# Nanobody variants against an HTH arsR-type domain-containing protein

Target, a bacterial HTH arsR-type domain-containing protein: MSNTPERELAGVFAALGDTTRLALITRLLAAGALTATALSEGQAITRQAIVKHLQVLVSARLVVHERHGKEVLYAVDPRRLEEARAFLTAIAEGWDKALGRLKSLVEAP

Starting nanobody (numbered sequentially, not by an antibody scheme): QLQLVESGGGLVQAGGSMRLSCAASRNIINYSVGWHRQAPGKQRELVAKIWRRRTDYADSVKGRFTISRDNTKNTVYLQMNSLKVEDTAVYYCAARVGMDEPDYWGQGTQVTVSS

Predicted starting complex, target first:
């Protein structure tokens, strides 16, 4: 049974559709890898809430985690982000082609 | 599938040095890559791990072993210095995307340290 790329991508976009999770992704990309404790420092949101958001990102396979010593570190998995980027690029290219066809119809002699 | 091939093992005298290589069939920049070893009659143990520029070492090898990565060659190295007879083992390279994913394993390379 073939996997449905739309279903997997919908999960990625649903996970990204939250301001806290977008901020977490941005911070992880800048730092490379961080603990949940580090991600919660100086934030109004609790560490427990950060962990729940990270779990959503892990379930969508946007974030991966590894144990290093006594700590768990989280980092972005760029493979899923690349799939989302490629999809959006394909949509944008399709839009450009549709606009080109419309322009040709309007400007035809 | 990711394939891993270890090389560089062999016979070395105690106090000597040796460098192991783990060549991957594709880009492993985002993988957690570790060296494990198994001596006869013992459990396989993690020796060194590298992930996202972070390294971790077993206490028994700290200060003597160094794990490093060359992403242009898809290769991870284990530099082993001040080798001891107790370091004698088959050394395996393993890689995974994250802790919830299964490891890919190489076939192993023998390291024998003689007194």
């Amino acid at each position: 049974m073939s996997n449905t790329p739309e279903r997997e991508l919908a999960g990625v976009f649903a996970a990204l559709g939250d301001t806290t999770r977008l901020a977490l992704i941005t911070r992880l990309l800048a730092a490379g890898a961080l603990t949940a404790t580090a991600l919660s420092e100086g934030q109004a949101i609790t560490r427990q809430a950060i962990v729940k958001h990270l779990q959503v990102l892990v379930s969508a396979r946007l974030v991966v985690h590894e144990r290093h010593g006594k700590e768990v570190l989280y980092a972005v998995d760029p493979r899923r982000l690349e799939e989302a980027r490629a999809f959006l690029t394909a949509i944008a290219e399709g839009w450009d082609k549709a606009l080109g066809r419309l322009k040709s119809l309007v400007e035809a002699p | 599938q990711l394939q891993l091939v270890e090389s560089g093992g062999g016979l070395v005298q105690a106090g000597g040095s040796m460098r192991l290589s783990c060549a991957a069939s594709r880009n492993i920049i985002n993988y957690s890559v570790g060296w494990h070893r198994q001596a006869p009659g013992k459990q396989r143990e993690l020796v060194a791990k590298i992930w996202r520029r972070r390294t971790d070492y077993a206490d028994s090898v700290k200060g003597r072993f160094t794990i490093s990565r060359d992403n242009t060659k898809n290769t991870v190295y284990l530099q082993m210095n001040s080798l001891k007879v107790e370091d004698t083992a088959v050394y395996y390279c393993a890689a995974r995307v994250g802790m919830d994913e299964p490891d890919y394993w190489g076939q192993g390379t023998q390291v024998t340290v003689s007194s």

Every structure and outcome here reflects a computed view of the interface rather than a laboratory measurement.

## CDR3 and CDR2 along the target's strands

Q: Binder G98 only grazes target V64, H65 and E66. True or false: G98D strengthens predicted binding.

A: True, by a large margin, and this becomes the working design. D98 rests against target V64 and hydrogen-bonds to the backbone and side chain of H65, probably anchoring CDR3 to that strand.

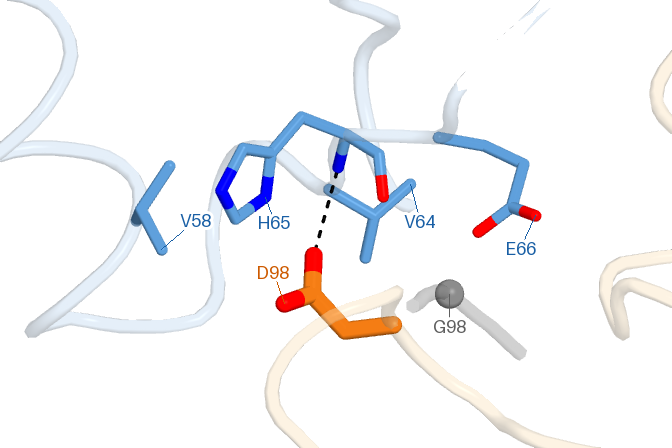
G98D near target V64, H65 and E66, with the old side chain gray, the new one orange and target residues blue. The close-ups each come from a single predicted structure, whose polar contacts are dashed; the description keeps to bonds found in a majority of the models.

Q: Binder W51 lies against target E66, L73, Y74 and A75, V97 skims V64, D77 and R79, and D98 holds H65. Does W51F/V97S/D98N bind more tightly than the working design?

A: No; predicted binding is much weaker. F51 keeps similar packing and S97 makes little contact, while N98 loses target V64 and the H65 backbone. That loss may matter, but no mutation is isolated.

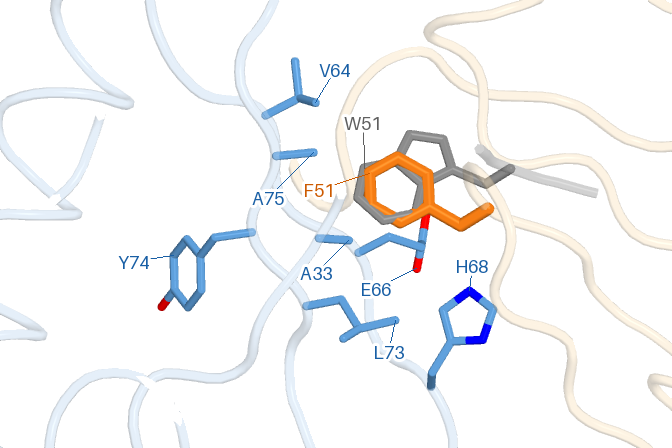
W51F beside target V64, E66, L73 and A75.

Q: Binder D56 hydrogen-bonds to the target's G69 backbone, and R96 forms a salt bridge with target E66. Is binding preserved, improved or reduced following D56K/R96N?

A: Sharply reduced in the prediction, with no reliable placement of the binder. Removing a charge partner of target E66 may contribute.

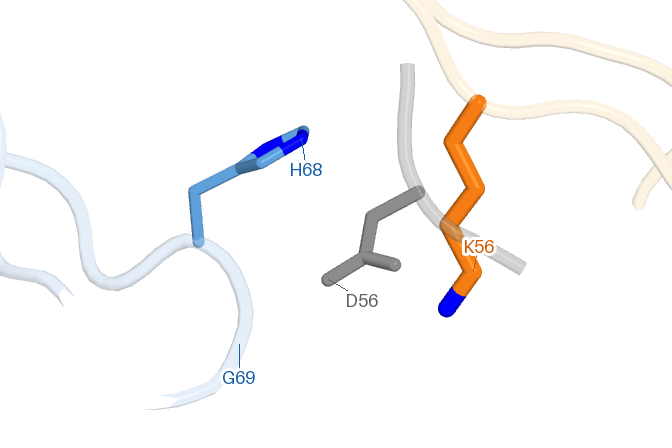
D56K near target H68 and G69.

Q: Binder R54 leans on target H68 and L73, while D98 bonds to target H65. Is R54P/D98H a tighter or looser binder than the working design?

A: Much looser, as modelled, with no dependable bound structure. Proline could distort CDR2, or histidine could fail to replace aspartate's bonds.

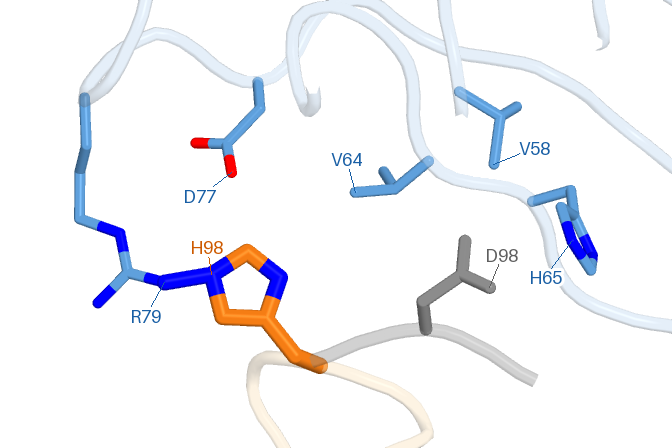
D98H near target V64 and H65.

Q: Binder R96 pairs with target E66. What would you expect from R96K?

A: Expect weaker binding. K96 finds no steady partner, and binder D56 loses its bond to target G69. Positive charge alone seems insufficient; arginine's reach and forked tip probably matter.

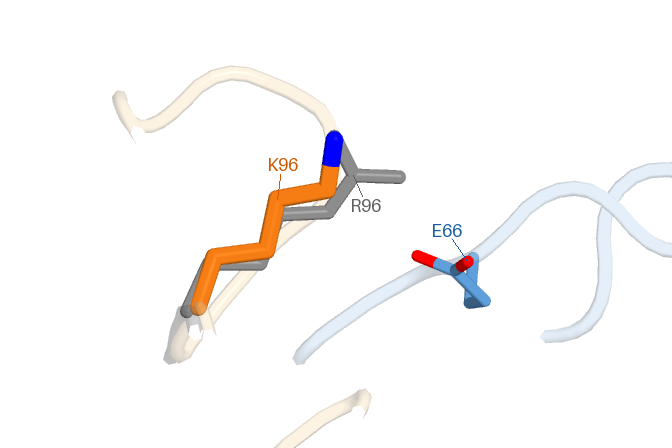
R96K beside target E66.

Q: Binder D98 contacts target V64 and H65. True or false: D98W strengthens binding.

A: False; predicted binding falls steeply, and the binder's position becomes uncertain. A bulky ring is likely a poor substitute for a small hydrogen-bond acceptor here.

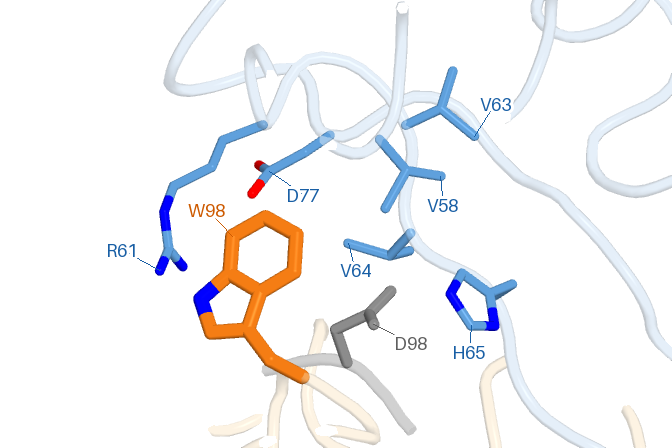
D98W near target V63, V64 and H65.

## CDR1 and its neighbors around target E66 and D77

Q: Binder S32 hydrogen-bonds to target E66, and D98 to target H65. Does S32K/D98H bind more tightly than the working design?

A: No; computed binding is far weaker, with no trustworthy geometry. Lysine might seem to suit glutamate, but it may crowd the site, and the aspartate at 98 is gone too.

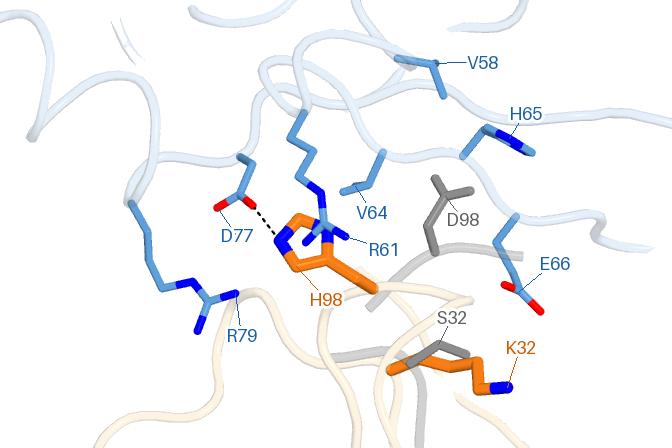
S32K/D98H near target V64, H65 and E66.

Q: Binder S32 bonds to target E66, while M99 pairs backbones with target H65 and touches E66 and V72. Does S32H/M99R preserve, improve or reduce binding?

A: It greatly reduces predicted binding. No clear bound arrangement emerges, so contacts cannot show which mutation is responsible.

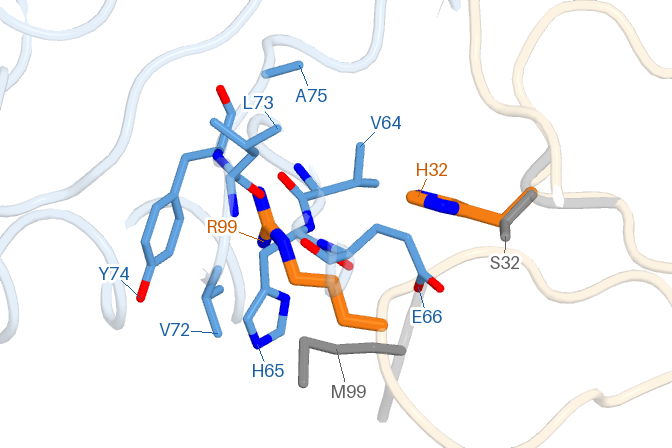
S32H/M99R overlaid on the earlier design's pose, near target H65, E66 and V72.

Q: Binder N30 rests on target P78, and V97 brushes target V64, D77 and R79. Is N30V/V97Y tighter or looser than the working design?

A: Tighter by prediction, and both mutations carry forward. V30 meets target D77, while Y97 lies against target R61, V64 and D77, hydrogen-bonding to D77 and the R61 backbone. Tyrosine plausibly fills underused space, though its contribution is not isolated.

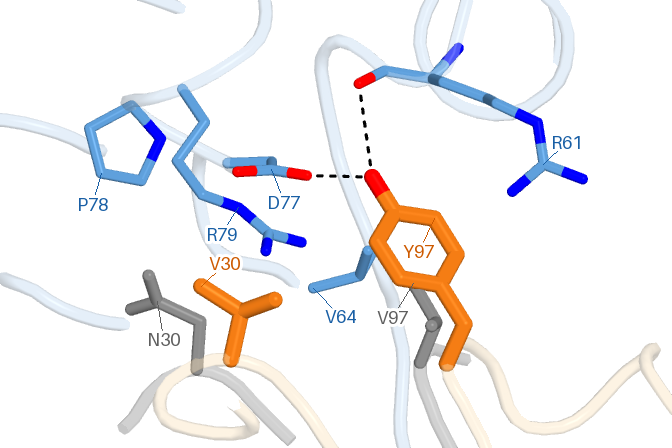
N30V/V97Y among target R61, V64, D77 and P78.

Q: Binder W51 covers target A33, V64, E66, L73 and A75; D56 now only skims target H68 and G69; M99 lines target H65, E66 and V72. What would you expect from W51Y/D56N/M99V?

A: Expect much weaker binding. The binder cannot be placed reliably, so any cause, such as a buried hydroxyl or lost methionine packing, is conjecture.

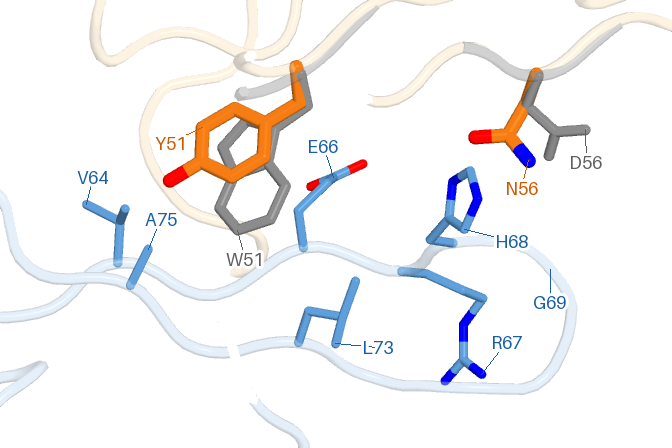
W51Y/D56N overlaid on the earlier design's pose, near target E66, H68, G69 and L73.

Q: Binder Y31 has no stable target contact, S32 bonds to target E66, and Y97 spans target R61, V64 and D77. True or false: Y31V/S32K/Y97T strengthens binding.

A: False; modelled binding is far weaker and the complex is poorly defined. Crowding at 32 and losing the ring at 97 are both plausible causes.

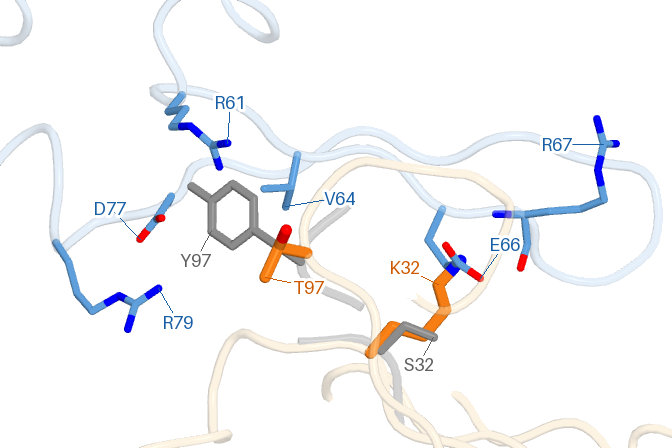
S32K/Y97T overlaid on the earlier design's pose, near target R61, E66 and D77.

Q: Binder S32 sits against target E66 and hydrogen-bonds to it. Does S32D bind more tightly than the working design?

A: No; predicted affinity drops sharply. D32 puts negative charge beside target E66, which loses its salt bridge with binder K49. Repulsion is the likely cause.

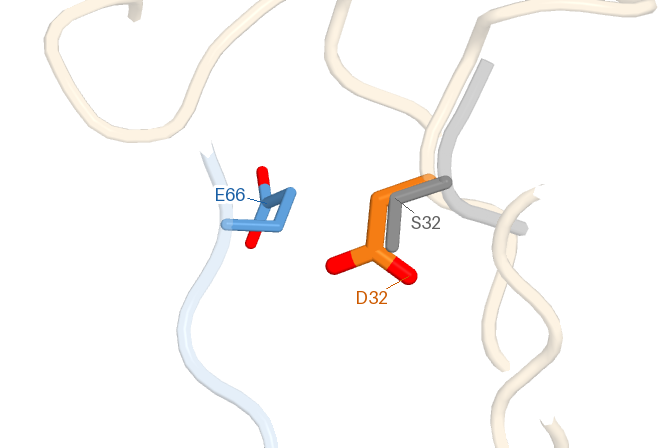
S32D beside target E66.

## CDR2 near target H68 and L73, and the flanking loops

Q: Binder W51 covers the target patch around L73 and A75, R54 touches target H68 and L73, and E101 forms a salt bridge with target R61. Is binding preserved, improved or reduced following W51F/R54Y/E101D?

A: Improved in the prediction, and all three join the working design. F51 keeps most of the patch, Y54 meets the same partners, and D101 retains the bridge. Binder R53 gains a bond to the target's A31 backbone and D56 settles against target H68, while binder D100 lets go of target H65. CDR2 may fit better overall, but no single mutation can be credited.

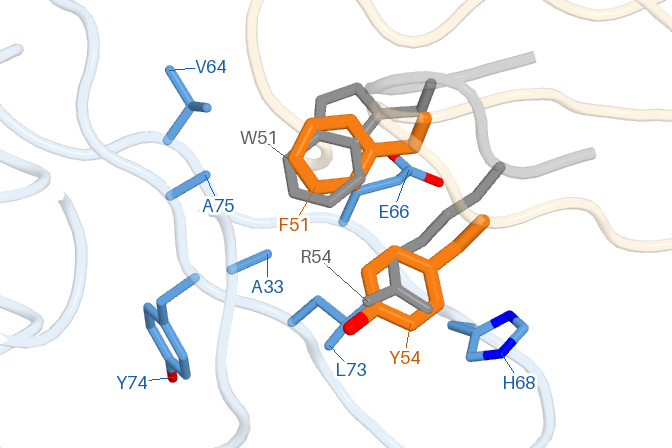
W51F/R54Y near target E66, H68, L73 and A75.

Q: Binder V30 touches target D77, D56 bonds to target H68 and G69, and R96 pairs with target E66. Is V30L/D56N/R96L tighter or looser than the working design?

A: Far looser, as computed, with no convincing bound orientation. Leucine cannot form arginine's salt bridge, which probably contributes.

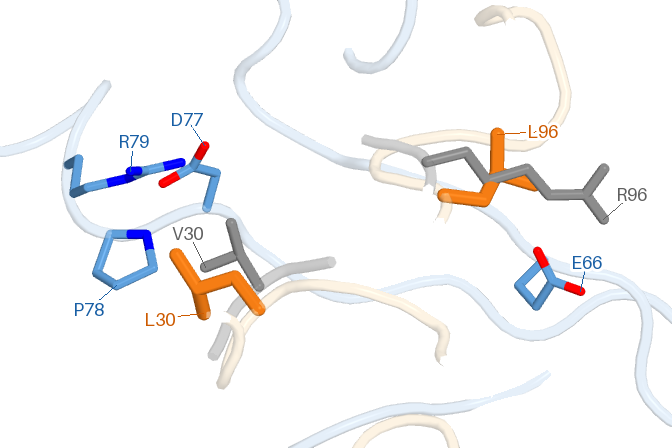
V30L/R96L near target E66, D77 and P78.

Q: Binder Y54 rests on target H68 and L73. What would you expect from Y54W?

A: Expect roughly unchanged binding, so Y54 stays. W54 keeps those partners and adds target A33, while binder R52 loses its packing with target A75. The changes may offset each other.

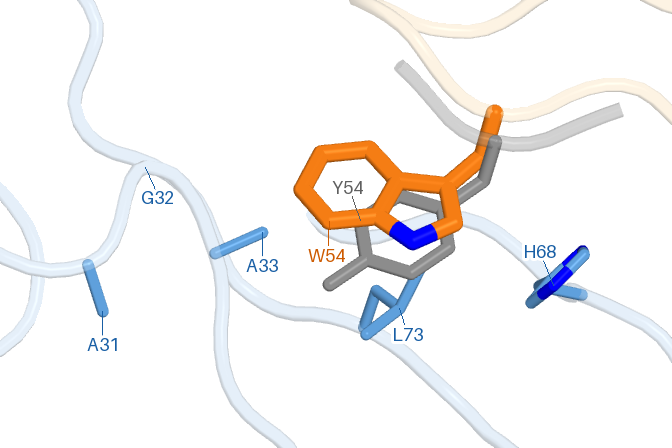
Y54W beside target A33, H68 and L73.

Q: Binder R52 touches target A75 and bonds to the V76 backbone, Y97 links target R61 and D77, and M99 lines target H65, E66 and V72. True or false: R52W/Y97R/M99E strengthens binding.

A: False; predicted binding is much weaker. W52 reaches target G32 and A33 but loses the V76 bond. R97 forms a salt bridge with target D77 yet sits near positive R61, and E99 approaches the target's negative E66. Like charges may outweigh the gains.

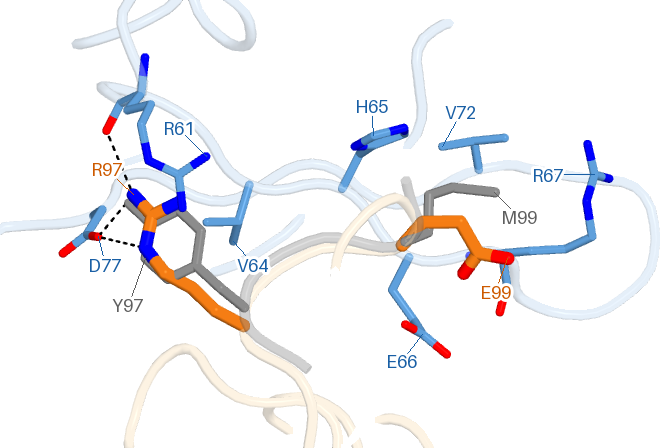
Y97R/M99E among target R61, H65, E66 and D77.

Q: Binder Y54 meets target H68 and L73, D56 bonds to target H68 and G69, and R96 pairs with target E66. Does Y54M/D56A/R96L bind more tightly than the working design?

A: No; modelled binding is far weaker. M54 keeps its partners and A56 still touches target H68, but L96 hardly reaches target E66. Packing apparently cannot replace the lost hydrogen bonds and salt bridge.

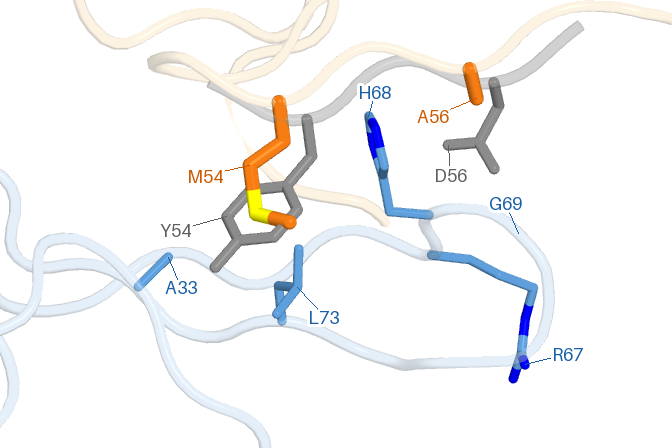
Y54M/D56A near target H68, G69 and L73.

## The whole interface

The best design of the series carries N30V/W51F/R54Y/V97Y/G98D/E101D and is predicted to bind far better than the start, with a confidently modelled interface.

Its sequence: QLQLVESGGGLVQAGGSMRLSCAASRNIIVYSVGWHRQAPGKQRELVAKIFRRYTDYADSVKGRFTISRDNTKNTVYLQMNSLKVEDTAVYYCAARYDMDDPDYWGQGTQVTVSS

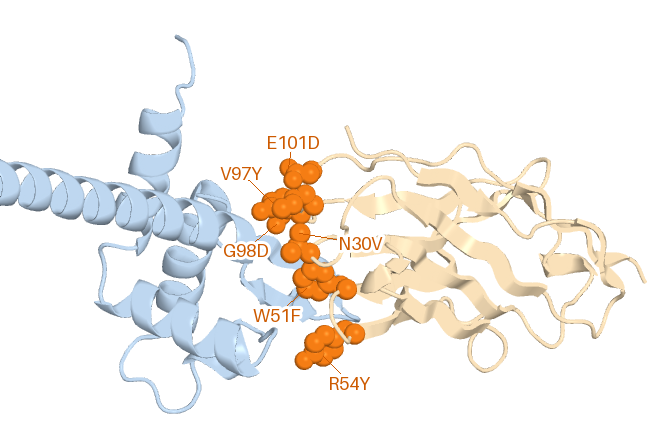
The final complex, with the target pale blue, the binder pale orange and side chains that differ from the start as orange spheres.

The predictions favor a binder that surrounds target E66 with positive K49 and R96 and a small, neutral S32. Along target H65, they favor D98, the clearest single gain, beside the backbone pairing of M99.

They also favor aromatic packing, though this evidence comes mostly from combined mutations: F51 over target V64, L73 and A75, tyrosine or tryptophan at 54 against target H68, and Y97 between target R61 and D77. At the edges, the best design has D56 bonding to target H68 and G69, R52 and R53 bonding to the target's backbone, and an acid at 101 facing target R61.

The predictions argue against negative charge beside target E66, a bulky ring at binder position 98, and replacing binder R96, even with lysine.